A nanobody against a ribose-phosphate pyrophosphokinase domain

A leucine projects from a helix of the target, a ribose-phosphate pyrophosphokinase N-terminal domain-containing protein from the FCB group, and meets both CDR1 and CDR2 of a 126-residue nanobody. It belongs to a hydrophobic face bordered by strands and charged side chains. All structures and binding outcomes described here are computed, and none has been measured.

Target sequence: MPELKLFAGRSNPRLAERIAKLVGQRLGECQIRNFSDGEIWVKYAENIRGSDVFIIQSTNPPADNLMELLIMVDAARRASARRVTAVIP

Starting nanobody: QVQLVESGGGLVQAGGSLRLSCAVSGRTSSVYAVGWFRQAPGKEREFVAGIRWSTGRTYVADSAKGRFTISRDNAKNSVYLQMDSLKPEDTALYYCAALAEIARTGSGFIIPDLYWGQGTQVTVSS

Computed backbone of the complex, before any changes:
Amino acid sequence: MPELKLFAGRSNPRLAERIAKLVGQRLGECQIRNFSDGEIWVKYAENIRGSDVFIIQSTNPPADNLMELLIMVDAARRASARRVTAVIP
Amino acid sequence: QVQLVESGGGLVQAGGSLRLSCAVSGRTSSVYAVGWFRQAPGKEREFVAGIRWSTGRTYVADSAKGRFTISRDNAKNSVYLQMDSLKPEDTALYYCAALAEIARTGSGFIIPDLYWGQGTQVTVSS
């Protein structure tokens, strides 16, 4: 069976932790950084190949929150996640 | 399903300008955002700029602020990347991408994915 992996963007970390506790899972390790030249970079610090990945991210304004979700979805597909699902409160 | 076609790439001298276009077609009602990415040889693909589809609000990566502008023409379902003050470091294959809902779960969660164009080459010579 594919493993379920739960990750959070930066928009509402407290809500993401509360959701993780309610479902009995820890948040997976994901690095989200802005480099000095302004590049947004996302790296999943766990092996998510073949996993069902859930991303918790509020997408309300500003546009940064939605763009961060876009980049997290791209990074998950590039890391060969089997399925990507967004939890958008 | 969503389809994306980029155009406007080419060869330009440093300090010059180009305008990239991305025509978005298909199930455009499922689109949340459209963004531009670029990939230079030997480097990872990087985000450049994006626009929220419903409102037109924009975000531009810090490396492109002040030089690149993203905009949208609702009548044509097109997104533009105006690139000014171009530098050789901007040389890359530029991709348009749409973040769109492809399905919903029974619990109402969203299954999103990215639809990609084929890319358009921008080459900035010194």
């Amino acid at each position: 069976m594919p493993e379920l992996k739960l990750f959070a963007g930066r928009s509402n970390p407290r809500l993401a932790e509360r959701i993780a506790k309610l479902v009995g899972q820890r948040l997976g390790e994901c690095q989200i950084r802005n480099f000095s030249d302004g590049e947004i970079w996302v790296k999943y610090a766990e092996n998510i190949r073949g996993s069902d990945v859930f991303i918790i991210q509020s997408t309300n304004p500003p546009a940064d929150n939605l763009m961060e979700l876009l980049i997290m979805v791209d990074a998950a597909r590039r890391a060969s996640a089997r399925r990507v699902t967004a939890v958008i409160p | 399903q969503v389809q994306l076609v980029e155009s406007g790439g080419g060869l330009v001298q440093a300090g010059g300008s180009l305008r990239l276009s991305c025509a978005v077609s298909g199930r455009t009602s499922s689109v949340y955002a459209v963004g531009w990415f670029r990939q230079a040889p030997g480097k990872e693909r990087e985000f450049v700029a994006g626009i929220r589809w419903s409102t037109g609000r924009t975000y531009v990566a810090d490396s492109a602020k002040g030089r690149f502008t993203i905009s949208r023409d609702n009548a044509k379902n097109s997104v533009y990347l105006q690139m000014d003050s171009l530098k050789p470091e901007d040389t890359a294959l530029y991709y348009c991408a749409a973040l769109a809902e492809i399905a919903r779960t029974g619990s109402g969660f969203i299954i999103p994915d990215l639809y990609w164009g084929q890319g358009t080459q921008v080459t900035v010579s010194s």

That leucine is target L66, initially covered by binder Y32, A33 and R52. The binder's F37, F47, Y59, L99 and L114 cover more of the same helix, while CDR3 residues 109 to 112 lie along the target strand from T85 to I88. All mutations are in the binder.

The P112A mutant is probably a better binder than the starting design. In CDR3, P112 rests against target T85 and A86, but proline has no amide hydrogen to donate. Alanine has one and forms a backbone hydrogen bond with target A86, while binder I110 switches its backbone bond from A86 to target I88. Better strand pairing is the likely benefit, accompanied by a new salt bridge from binder E44 to target R78. P112A is carried forward.

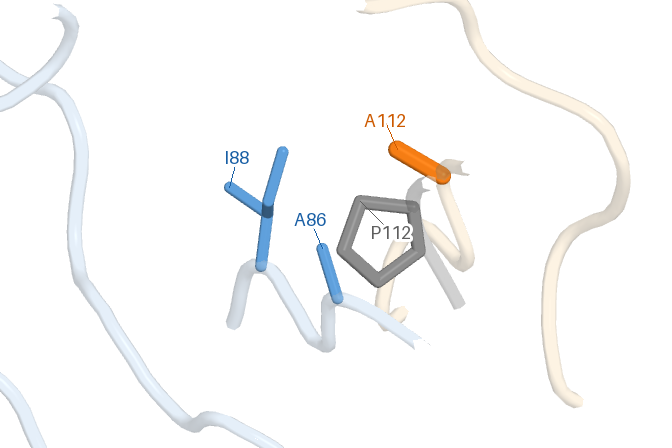
P112A beside target A86 and I88, with the old binder laid onto the new pose, the old side chain gray, the new one orange and target residues blue. Each close-up shows one of several predicted models, with close polar atoms joined by dashes; the description keeps to bonds found in a majority of the models.

Y32N+G50D+L99K+D113E is predicted to reduce affinity sharply relative to the best design so far. Beforehand, binder Y32 covers target L66 and I88, and binder L99 meets target L69, while G50 and D113 only graze the target. The mutant cannot be placed reliably. New charges at binder positions 50 and 99 may suit the hydrophobic helix poorly, but no single mutation can be blamed.

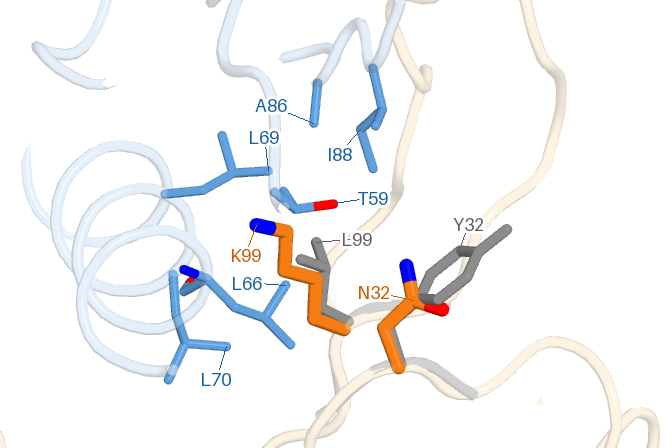
L99K and Y32N, laid onto the earlier pose, near target L66, L69, L70 and I88.

With G50S+R52V+I111L+L114P in place, predicted binding is far weaker, and no dependable pose emerges. Valine cannot reproduce the hydrogen bonds from binder R52 to the backbone of target T59 and P62. Proline replaces a leucine lying against target L70, V73 and D74, and may also distort CDR3. Neither effect is separable from the changes beside target M67 and V87.

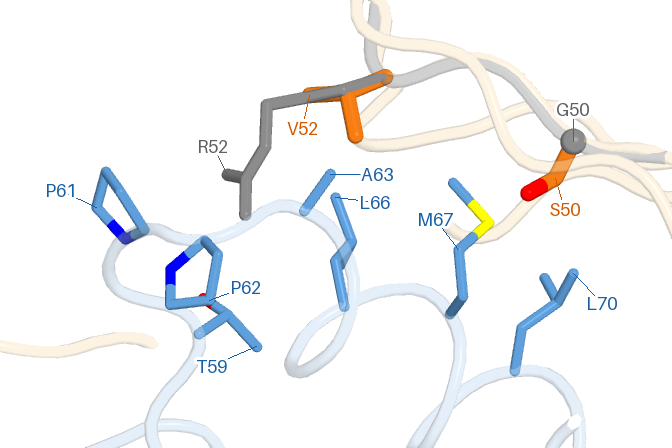
R52V and G50S, laid onto the earlier pose, near target T59, P62, L66 and M67.

Once R52D+G56N+I110L+A112P is introduced, the nanobody is expected to bind more loosely. Binder D52 still touches target L66 but lacks the arginine's hydrogen bonds, and position 56 makes no steady contact before or after. The pose shifts, the restored proline loses the bond to target A86, and binder L110 pairs with A86 instead of I88. This return to the starting strand arrangement plausibly contributes to the loss.

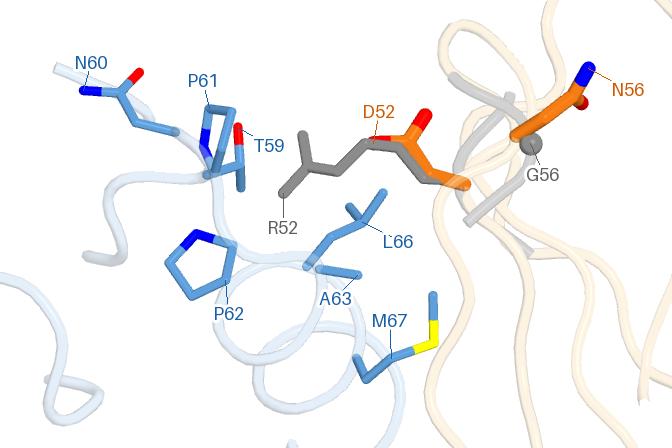
R52D and G56N with target T59 to A63, L66 and M67.

Under S29F+G56N+A103G+A112P, the modelled interaction is strongly disfavoured, leaving the pose uncertain. Of the replaced residues, only A112 contacts the target steadily, through its backbone bond to A86. Proline is therefore a suspect, although the starting design has a defined pose with it, so the other loop mutations may add to the damage.

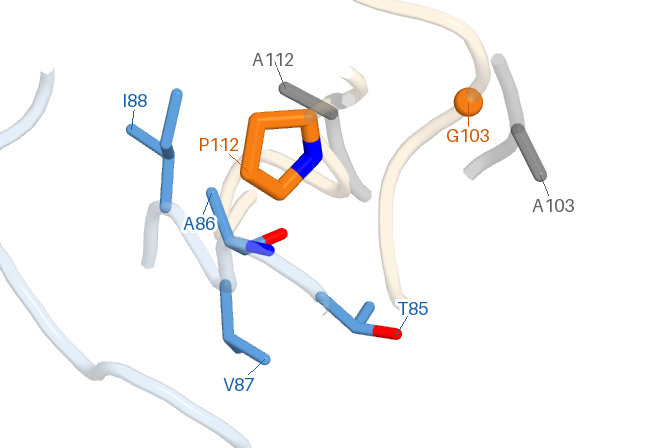
A112P and A103G, laid onto the earlier pose, with target T85 to I88.

With A103G alone, the binder is predicted to match the best design so far. Neither residue at this CDR3 position has a lasting target contact, and the loss of a hydrogen bond from binder D62 to target E39 has little apparent cost. A103G by itself thus does not explain the preceding result. It is not retained.

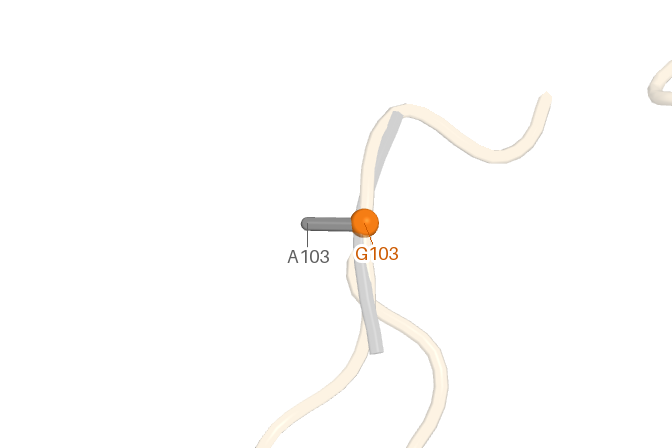
A103G, with no target residue close enough to be drawn.

The G35R mutant is probably a much worse binder. G35, in CDR1, lies just within reach of target L70, and its replacement leaves no trustworthy pose. A long, charged arginine presumably finds neither room nor a polar partner over this part of the helix.

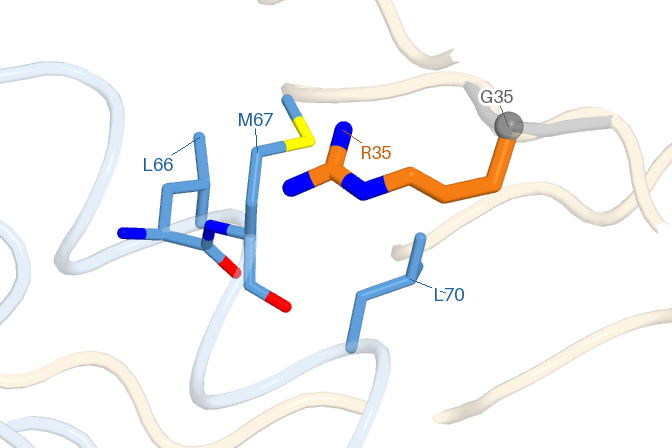
G35R, laid onto the earlier pose, facing target L66, M67 and L70.

L99E is computed to be strongly affinity-reducing. In CDR3, glutamate still lies against target L69, as leucine does, but a carboxylate is costly to strip of water in such nonpolar surroundings, which probably explains much of the loss. Farther away, binder Y59 loses its hydrogen bonds to the backbone of target G38 and I40, along with its packing against I40.

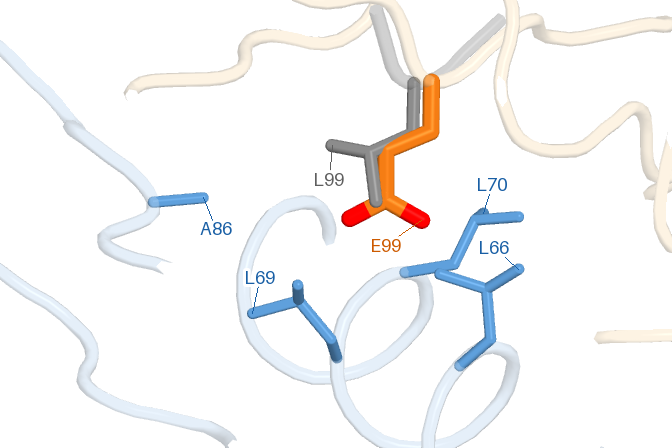
L99E among target L66, L69, L70 and A86.

With G50Y+L99M+F109I+A112W in place, binding is predicted to be far weaker than for the best design so far. Large aromatic groups replace small residues beside target M67 and A86, while the side chains meeting target L69 and P89 also change. Crowding is a reasonable guess, but without a reliable pose the cause remains open.

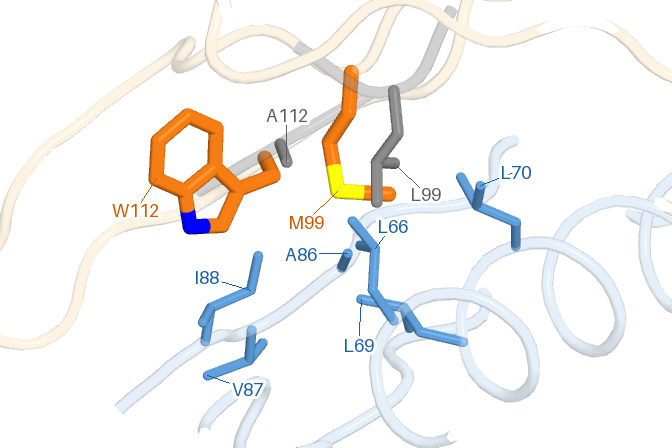
L99M and A112W with target L66, L69, L70 and A86 to I88.

Once it carries G35L+I51V+F109D+L114F, the nanobody is expected to bind much more loosely, and its placement is unresolved. Aspartate introduces charge where binder F109 meets the nonpolar target residues I19, V87 and P89. Binder positions 35 and 114 both gain bulk near target L70. Any of these could matter, as could the subtler I51V.

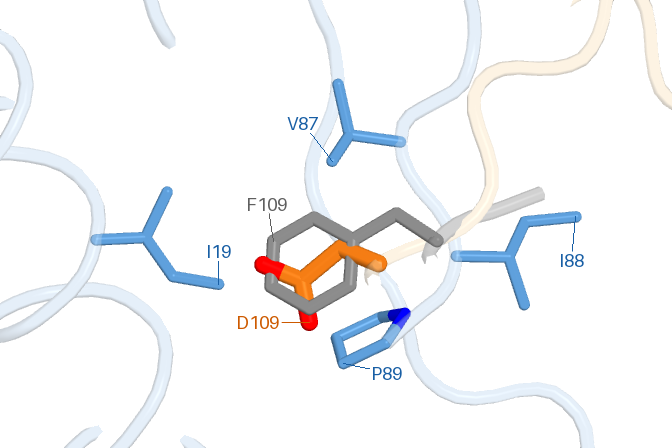
F109D near target I19, V87, I88 and P89.

Under I111K, interaction with the target is predicted to be disfavoured. This CDR3 isoleucine rests on target V87, whereas lysine contacts target T85 instead. Hydrogen bonds from binder Y59 to target I40 and from binder D62 to target E39 also disappear. The strand seems to prefer a hydrophobic neighbour that keeps its valine covered.

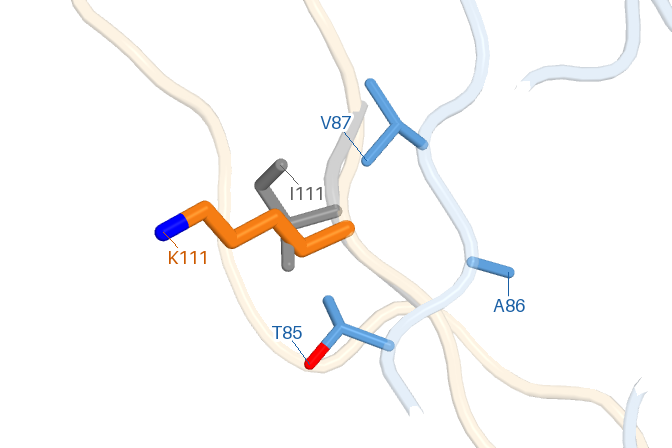
I111K alongside target T85, A86 and V87.

With G35D+I51M+Y59P+L114V, the binder falls far below the best design so far in predicted binding. Framework Y59 bonds to the backbone of target G38 and I40 and lies against I40, D64 and M67, whereas proline reaches only target A63. Binder D35 presses a charge against target L70, V114 no longer reaches target D74, and M51 has no stable contact. The pose shifts, and binder Y32 and A33 leave target L66. Several losses probably compound one another.

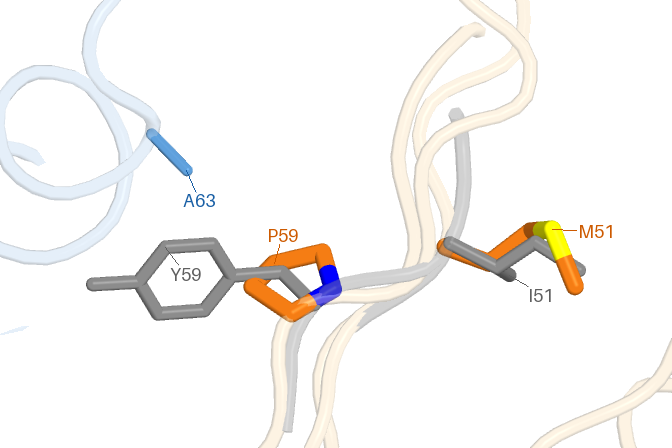
Y59P and I51M with target A63, the old binder laid onto the new pose.

The D113E mutant is predicted to be a much better binder. The CDR3 aspartate merely brushes target V84, but glutamate, longer by one methylene, forms a salt bridge with target R83. The added reach appears to outweigh contacts lost elsewhere, including that of binder L114 with target L70. Its earlier appearance alongside Y32N+G50D+L99K shows how a combination can conceal a useful mutation. D113E joins P112A in the best design so far.

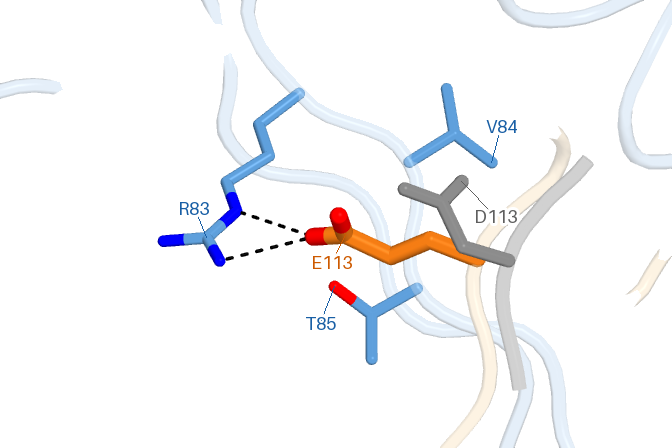
D113E beside target R83, V84 and T85.

A33F is computed to lower affinity greatly. The CDR1 alanine already sits against target L66 and L70, and phenylalanine adds target M67. However, binder F37, F47 and R52 lose their packing against target D74, I71 and L66, respectively. The ring may act as a wedge, gaining local contact while holding its neighbours off the helix.

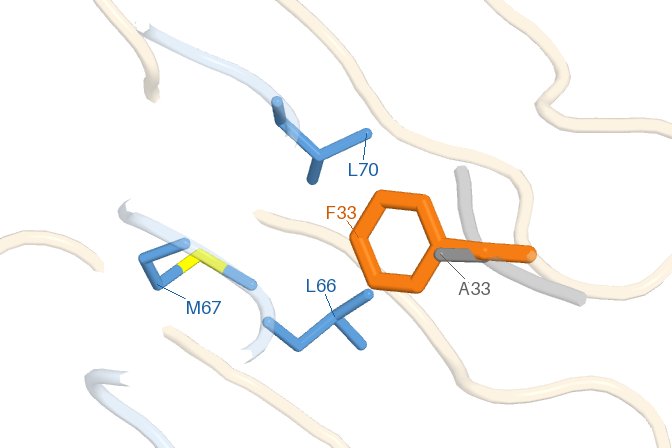
A33F against target L66, M67 and L70.

With R57Y+L99S+I102G+F109P in place, modelled binding is far weaker, and no convincing pose is found. Binder R57 and I102 touch the target only lightly, but L99 covers target L69 and L70, and F109 covers target I19, V87 and P89. Lost hydrophobic surface may be responsible, as may the effects of glycine and proline on the shape of CDR3.

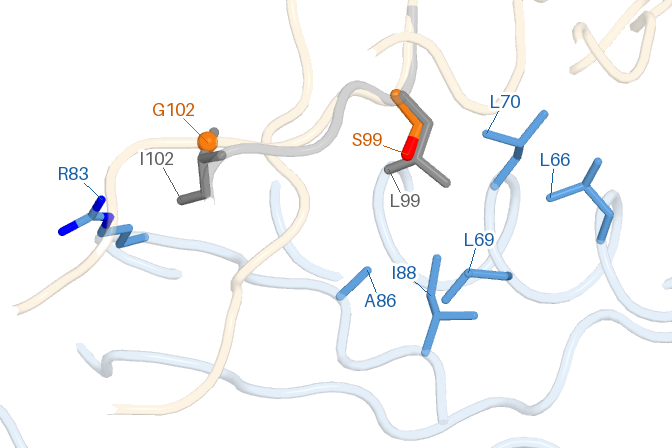
L99S and I102G, laid onto the earlier pose, with target residues including L69, L70 and R83.

Once I102L is introduced, the nanobody is expected to bind more loosely. Both isomers make only glancing contact with target R83 from this CDR3 position, so the contacts do not explain the result.

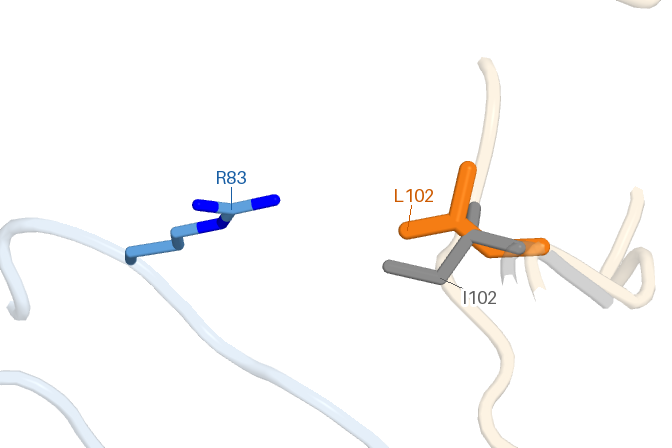
I102L near target R83.

Under Y32Q+R57S+F109I+I111L, the predicted interaction is favoured. Binder L111 keeps the contact with target V87 and adds T85, while I109 retains only target P89 from the phenylalanine's partners. Binder Q32 gives up the tyrosine's hydrogen bond to target T59 and only skims L66 and I88, and binder position 57 remains peripheral. Broader coverage of the strand may help, but the contacts explain the gain poorly, and no mutation is isolated. All four are carried forward.

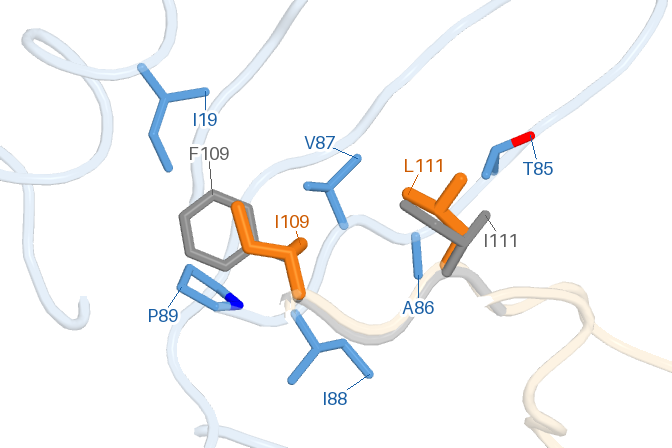
F109I and I111L with target I19 and T85 to P89.

With G50L in place, the binder is expected to perform about as well as the best design so far. Glycine in CDR2 scarcely reaches target M67, whereas leucine meets L66, M67 and L70. Meanwhile, binder L99 loses target L69, and binder Y59 trades target D64 for A63. There appears to be room for leucine, with gains and losses cancelling, and the mutation is not kept.

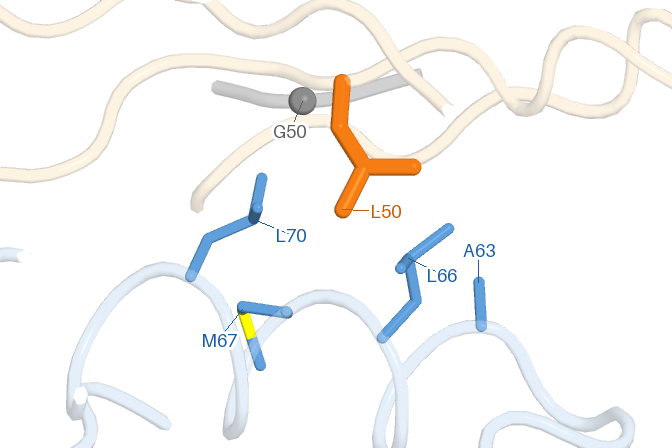
G50L among target A63, L66, M67 and L70.

The best design overall is Y32Q+R57S+F109I+I111L+P112A+D113E. It has a confidently modelled interface and is predicted to bind far better than the starting nanobody.

Final sequence: QVQLVESGGGLVQAGGSLRLSCAVSGRTSSVQAVGWFRQAPGKEREFVAGIRWSTGSTYVADSAKGRFTISRDNAKNSVYLQMDSLKPEDTALYYCAALAEIARTGSGIILAELYWGQGTQVTVSS

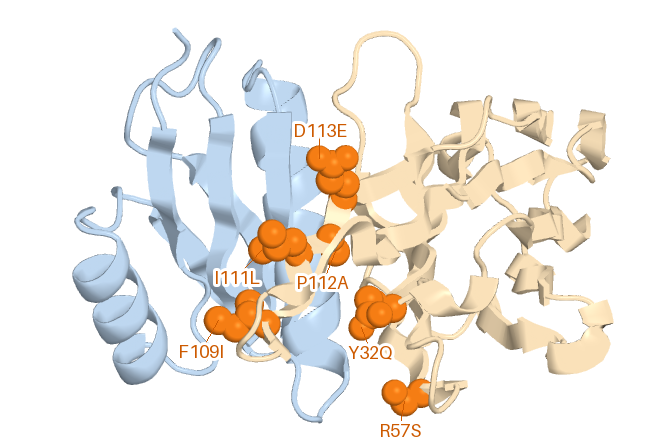
The final complex, with the target pale blue, the binder pale orange and side chains that differ from the start as orange spheres.

The predictions favour a binder that covers the target helix with well-fitted nonpolar side chains and pairs its CDR3 backbone with the adjacent strand. Over the helix, this means small residues at binder positions 33 and 35, leucine at 99, and the retained F37, F47, L114 and W116. Along the strand, binder I110 and A112 bond to the backbone of target I88 and A86, so position 112 needs a free amide hydrogen, while 111 is best kept hydrophobic and 109 is nonpolar in every favoured design. At the rim, binder position 113 calls for glutamate to reach target R83. The best design also has salt bridges from binder E44 and R45 to target R78 and D74, and hydrogen bonds from binder R52 and Y59 to the target backbone.

The same predictions argue against charge at binder positions 35, 99 and 111, a large ring at 33, proline at 112, and even the conservative change to leucine at 102. Added bulk alone brings no predicted advantage against the helix, where the clearest gains instead lie next door, in a backbone able to pair with the strand and an acidic side chain long enough to meet its partner.